The target was lipoprotein Spr from Sphingobacteriaceae, possibly just one domain of it: MLKSVLLIALLCLGLKGWAQEKTPFAPVDQKDMKKVLQLAEQDSLSRKYFTHLLGVPVNFNANLKLYDFIQEWMGTPYRFGGDSKGGIDCSRFVNRAYEFVYDSVLGGKTSRGIYKELTEIVSTDELKEGDFVFFKIGRRYISHIGIYLGDNKFVHASRSEGVTISDLNEPYWKRYFYKAGRLIGQYF

The starting design was a 93-residue minibinder: SLLKFLLNVLQNRYTPENREFVVKVISNAIADEVGILLDREEGERLVARIMKIRRRQLYSREQFERLVRRAFREGAGVDDEEKIKKFVSKVYD

Here is the predicted structure of the unmutated complex.
Amino acid sequence: MLKSVLLIALLCLGLKGWAQEKTPFAPVDQKDMKKVLQLAEQDSLSRKYFTHLLGVPVNFNANLKLYDFIQEWMGTPYRFGGDSKGGIDCSRFVNRAYEFVYDSVLGGKTSRGIYKELTEIVSTDELKEGDFVFFKIGRRYISHIGIYLGDNKFVHASRSEGVTISDLNEPYWKRYFYKAGRLIGQYF
Amino acid sequence: SLLKFLLNVLQNRYTPENREFVVKVISNAIADEVGILLDREEGERLVARIMKIRRRQLYSREQFERLVRRAFREGAGVDDEEKIKKFVSKVYD
Repeated sequence: MLKSVLLIALLCLGLKGWAQEKTPFAPVDQKDMKKVLQLAEQDSLSRKYFTHLLGVPVNFNANLKLYDFIQEWMGTPYRFGGDSKGGIDCSRFVNRAYEFVYDSVLGGKTSRGIYKELTEIVSTDELKEGDFVFFKIGRRYISHIGIYLGDNKFVHASRSEGVTISDLNEPYWKRYFYKAGRLIGQYF
Repeated sequence: SLLKFLLNVLQNRYTPENREFVVKVISNAIADEVGILLDREEGERLVARIMKIRRRQLYSREQFERLVRRAFREGAGVDDEEKIKKFVSKVYD
């Protein structure tokens, strides 16, 4: 009788504070799960929206921050050395995209600088969203860069069209394609 | 897996106003699916480090595993290879 009362009192008073010297997080509750599901629904709607808007399949694994950036900059005219909505060049576009989407500072490097200093070579069969695509357009050196989106599509600041999405299999881009690359892991 | 789903939903929402919520949800998922119990400080450090592992899908499995191992060691003092590989399996695969 007395042992049982004492044990119950110890459980009520002592074990809550003492047995939980390591203070774990409170369990995920119904309100928490509702918030997660609401965010997931927002993402699903965004994927449908961007697929429709851009004509590119935006799958479950896509980083929607990249598509927010693309929508923001789509149609911005090309300007050599440009770094604004009034005009942007190919490497400046990639620099801004990486900083916004991935928190990755590319240091204002040109397409050649990114290739030489920040890139490991990637086989075209292993291209993933965010990989660099490099071109030699009428040059013996890298003169153009874009960001791969998947399904042979890439986003870039085109000299003729401004910020746009193009296809690696189109004859023009296929002709001038040089290499694909990926940001070296230490710069993530 | 639930952990992969949660990380996918929350990866772009680790902001000051959502930090406590994100840490709570991910720490609980790590405990439930991987078996690592975290106190508040460990959860805050570990989740902050995991959320900096951007572009999971761009890493090779080996590169991702190295980053995860470092995050667990430095964030929560965890060196349990079996549980670290379990986390990688649930998030990467």

The binder's first two helices lay against the target's Val36, Leu39 and Ala40, with the charged Asp32, Lys35 and Asp43 alongside, and against a loop carrying Phe25. The end of its third helix and the following loop reached the target's Tyr102, Arg182 and Phe188. Every structure and binding change here came from computation, and none was observed in an experiment. Each round was compared with the parent, meaning the best design up to then.

We begin with Phe21Leu+Asn28Gln, whose predicted interaction lost strength against the parent. Leucine kept Phe21's contacts with the target's Asp32, Lys35 and Val36, but the longer glutamine lost Asn28's hydrogen bond to the backbone of target Ala26. Binder Asn12 also lost its bond to target Asn63. Either mutation could have been responsible.

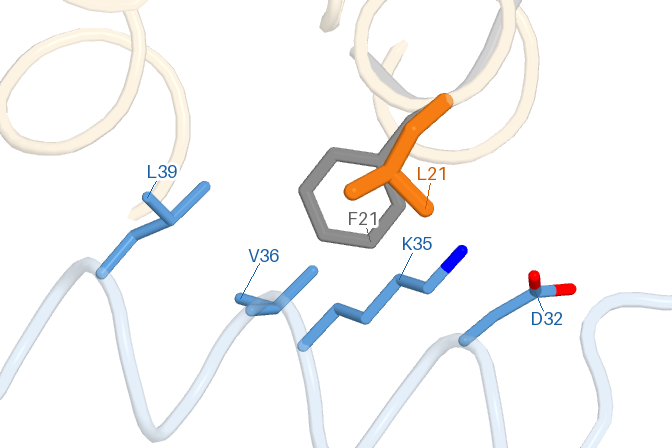
Phe21Leu is shown with target Asp32, Lys35, Val36 and Leu39, with the old side chain gray, the new one orange and the target's residues blue. Each close-up shows one of several predicted models, with close polar atoms joined by dashes; some don't hold up in repeat predictions, and the text doesn't count them.

With Arg54Lys, the binder's modelled hold on the target stayed about the same. Both side chains formed a salt bridge from the third helix to target Asp103, so either positive group seemed to serve. Lysine avoided arginine's closeness to the like-charged target Lys65, to no evident benefit.

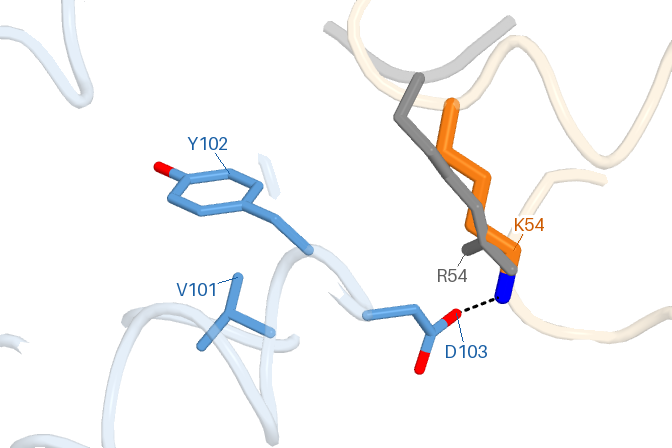
Arg54Lys is shown with target Val101, Tyr102 and Asp103.

Leu6Phe+Leu58Met looked, in the prediction, neither better nor worse than the parent. In the first helix, phenylalanine added target Met33 to the existing Val36 contact. In the loop, methionine kept the backbone hydrogen bond to target Arg182 and reached Tyr98 and Tyr102. The extra contact did not translate into a gain.

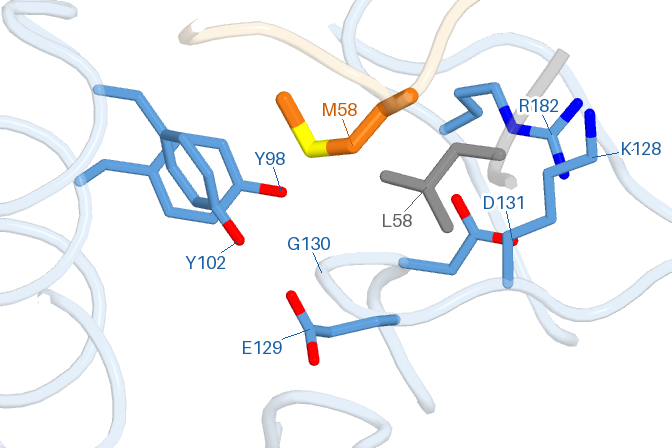
Leu58Met is shown with target Tyr98, Tyr102, Gly130 and Arg182.

The computed outcome of Phe5His+Asn8Asp was a loss of binding. Phe5 had rested on target Ala40 and Asn8 on target Phe60, whereas histidine found no stable partner and aspartate only grazed target Asn61. Making the first helix more polar probably suited these nonpolar surfaces poorly.

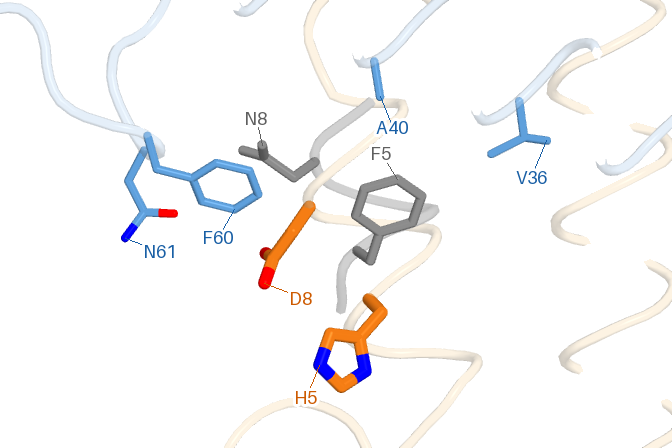
Phe5His+Asn8Asp is shown with target Val36, Ala40, Phe60 and Asn61.

In the next round, Arg13Met+Tyr59Met, the predicted interaction lost a great deal of strength. Methionine at loop position 13 still touched target Leu39 but, being uncharged, could not keep the salt bridge to Asp43. The other methionine gave up Tyr59's contact with target Phe188, so there were two plausible causes.

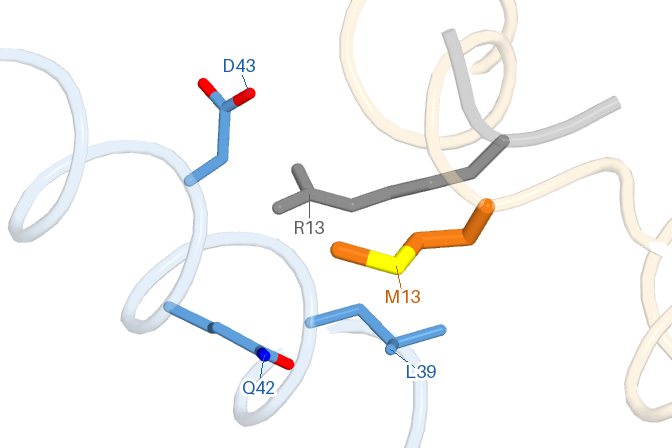
Arg13Met is shown with target Leu39, Gln42 and Asp43.

With Phe21Asp+Arg55Asp, the modelled hold loosened sharply, and the binder shifted on the target. Asp21 formed a salt bridge with target Lys35, but it lost the ring's packing against Val36 and sat near the like-charged Asp32, probably a poor trade. Asp55 stayed against target Tyr102 and gained a hydrogen bond to Asn63.

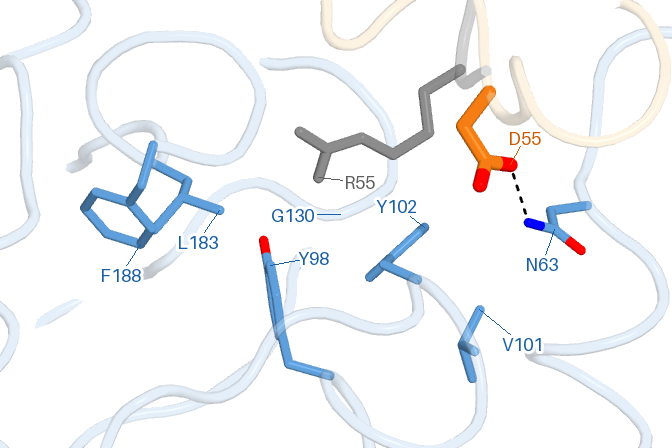
Arg55Asp is shown with target Asn63, Tyr98, Val101 and Tyr102.

Arg13Leu+Gln57Trp looked like a far worse binder than the parent in the model. Leucine, like methionine before it, kept the contact with target Leu39 and lost the bridge to Asp43. Gln57 had only brushed the target, and tryptophan made no lasting contact. Suspicion fell on the missing charge, although the bulky ring may have contributed.

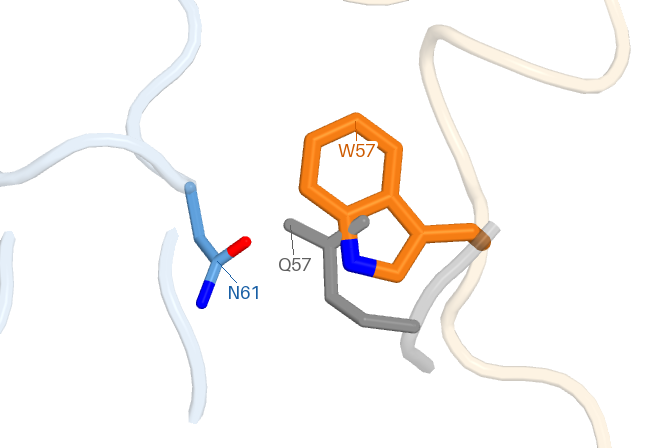
Gln57Trp is shown near target Asn61, with the old binder laid onto the new pose.

The predicted outcome of Leu58Phe was no real change in binding. The ring spread across the target's Tyr98, Tyr102, Leu183 and Phe188, but the backbone hydrogen bond to Arg182 disappeared. The new packing and the lost bond may have offset each other.

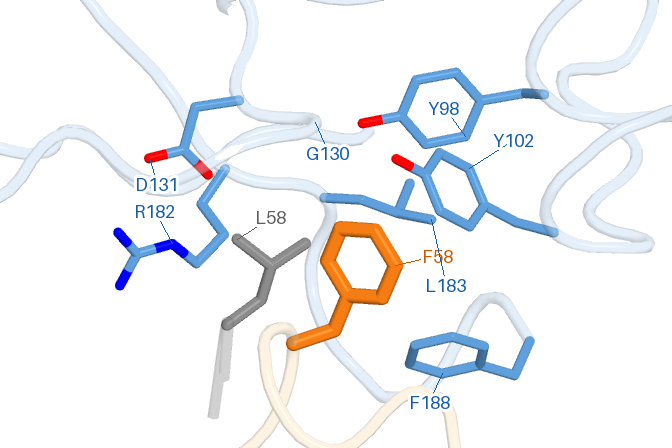
Leu58Phe is shown with target Tyr98, Tyr102, Arg182, Leu183 and Phe188.

For Leu38Ile+Leu58Ala, the computed interaction gained strength, and this variant became the parent. Loop position 38 skimmed target Thr23 and Pro24 both before and after. Ala58 touched target Lys128, giving up leucine's contact with Gly130 and its backbone bond to Arg182, while binder Val25 came against target Val36. A smaller side chain may have let the loop settle, but the contacts did not clearly explain the gain, and neither mutation was tested alone.

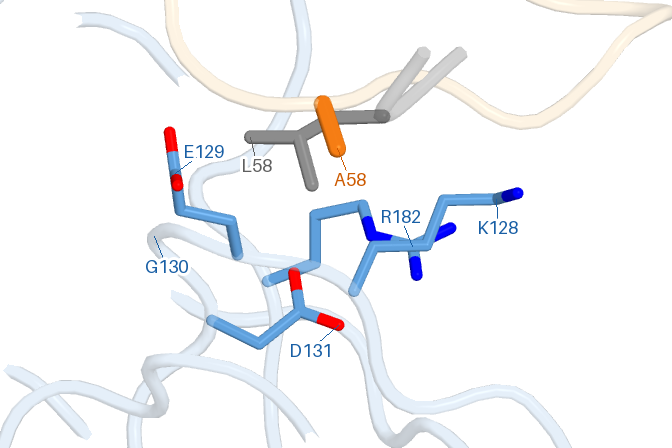
Leu58Ala is shown with target Lys128, Glu129, Gly130, Asp131 and Arg182.

With Glu42Ser, the predicted hold was much the same as the new parent's. The short, neutral serine lost the salt bridge from the third helix to target Lys22, which suggested that this bridge contributed little.

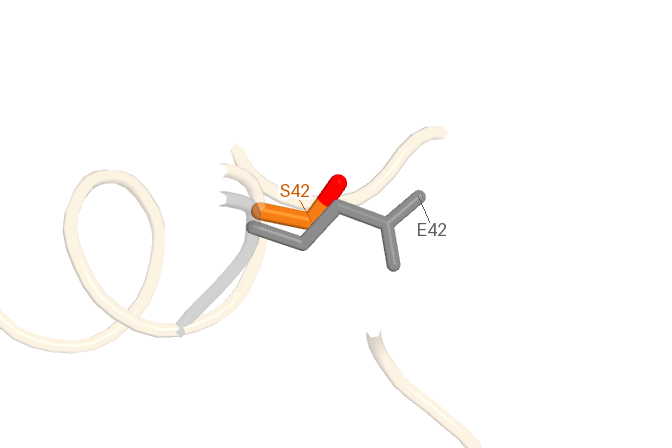
Glu42Ser is shown with the old binder laid onto the new pose and no target residue close enough to draw.

Arg13Leu+Arg56Leu looked like a much worse binder in the prediction. The bridge to target Asp43 vanished again, and Leu56 lost the loop arginine's hydrogen bond to target Ser104 and its contact with Phe188. The binder's Asn8, Asn12 and Asn18 also lost hydrogen bonds. Removing Arg13 was the common thread with the earlier pairs, though it was never isolated.

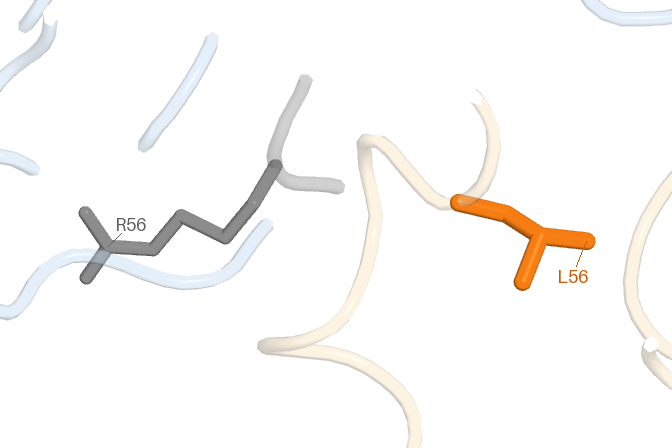
Arg56Leu is shown with the old binder laid onto the new pose and no target residue close enough to draw.

The modelled outcome of Arg56Phe was essentially unchanged binding. Phenylalanine lost the bond to target Ser104 but kept Phe188 and added Tyr98, Tyr102, Gly130 and Arg182. Arginine was thus replaceable here, perhaps because aromatic packing compensated.

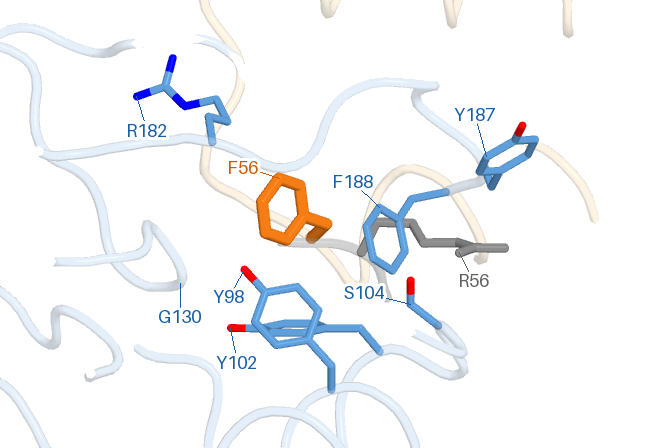
Arg56Phe is shown with target Tyr98, Tyr102, Ser104, Arg182 and Phe188.

With Glu42Gln+Arg55Lys, the predicted interaction kept the parent's strength. Glutamine, like serine, dropped the bridge to target Lys22. In this parent Arg55 paired with target Asp103, and lysine preserved that pairing, although it lay near the target's positive Lys65.

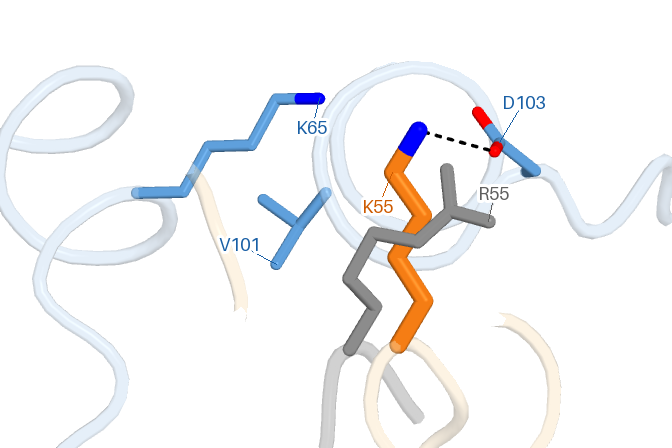
Arg55Lys is shown with target Lys65, Val101 and Asp103.

With Phe21Arg+Ala58Trp, the computed hold loosened. Arg21 formed a salt bridge with target Asp32 but left Val36, and binder Asn28 lost its bond to the target backbone. Tryptophan reached far beyond alanine, to target Tyr98, Tyr102 and Phe188, and made hydrogen bonds with Glu129 and Arg182. Since large residues had been tolerated at position 58, losing Phe21 seemed the likelier cause.

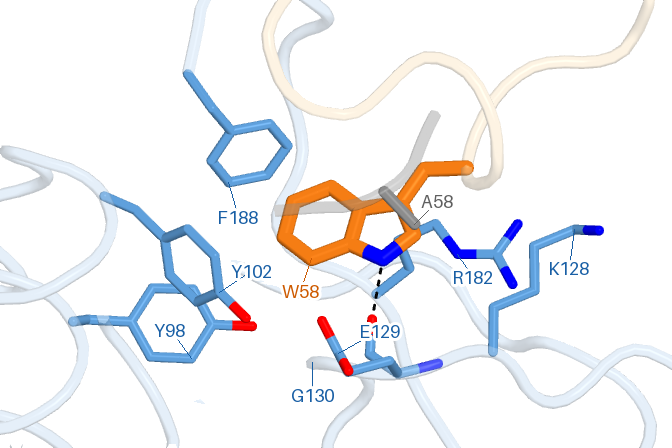
Ala58Trp is shown with target Tyr98, Tyr102, Glu129, Arg182 and Phe188.

Gln57Ala looked like a better binder than the parent in the model, and it was carried forward. Glutamine had by then been touching target Leu183 and hydrogen bonding to its backbone. Alanine instead sat against target Tyr98 and Tyr102. Its methyl group probably fitted snugly against those rings, without the cost of burying a flexible polar side chain.

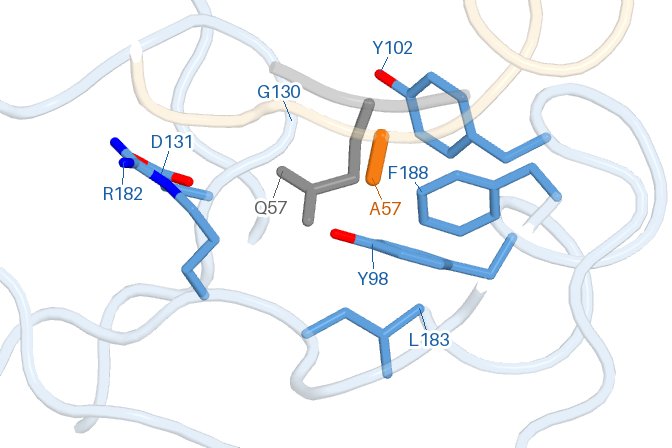
Gln57Ala is shown with target Tyr98, Tyr102 and Leu183.

The predicted outcome of Lys52Leu+Arg66Tyr was no appreciable change. These positions, in the third and fourth helices, made no stable contact with the target before or after, which probably explained the indifference.

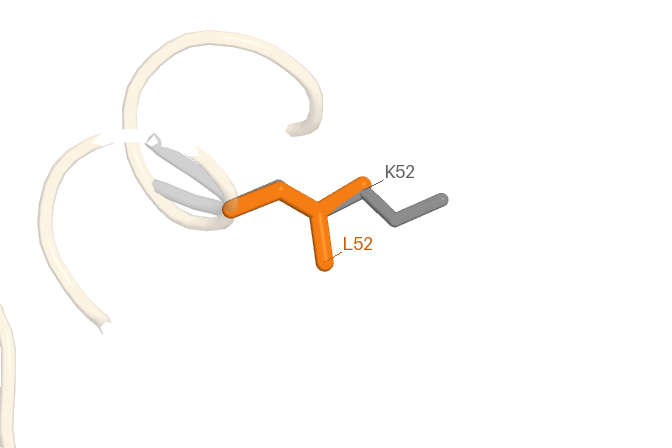
Lys52Leu is shown with the old binder laid onto the new pose and no target residue close enough to draw.

The best design therefore carried Leu38Ile+Gln57Ala+Leu58Ala. It was predicted to bind better than the starting design, with a confidently modelled interface.

Its sequence was: SLLKFLLNVLQNRYTPENREFVVKVISNAIADEVGILIDREEGERLVARIMKIRRRAAYSREQFERLVRRAFREGAGVDDEEKIKKFVSKVYD

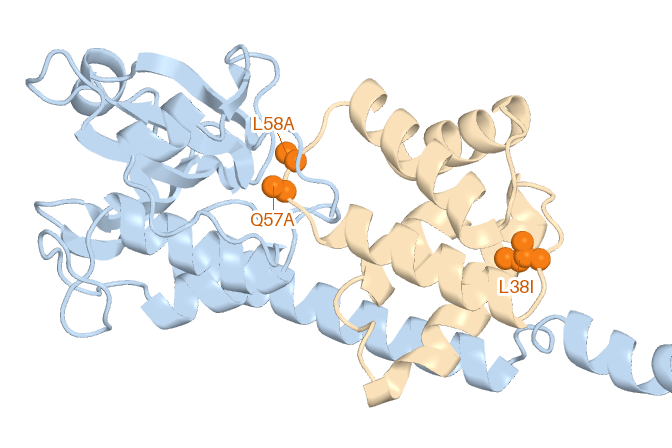
The whole final complex is shown with the target pale blue, the binder pale orange and the side chains that differ from the start as orange spheres.

So what did this target want? The predictions favored nonpolar packing on its Val36, Leu39 and Ala40, supplied by the binder's Phe5, Leu6, Val9 and Phe21. They also favored Arg13 opposite target Asp43, and the hydrogen bonds of the binder's Asn12 and Asn28. Much of that evidence came from paired mutations, so individual contributions remained uncertain.

At the target's Tyr98 and Tyr102, the predictions favored a small side chain, most clearly alanine at binder position 57 and less certainly at 58. Larger residues at 56 and 58 added contacts without improving predicted binding. Either arginine or lysine served near target Asp103, and the bridge to target Lys22 was dispensable. The changes to avoid, by these predictions, were removing the charge at binder position 13, placing a charge at 21, and making the first helix's contact face more polar.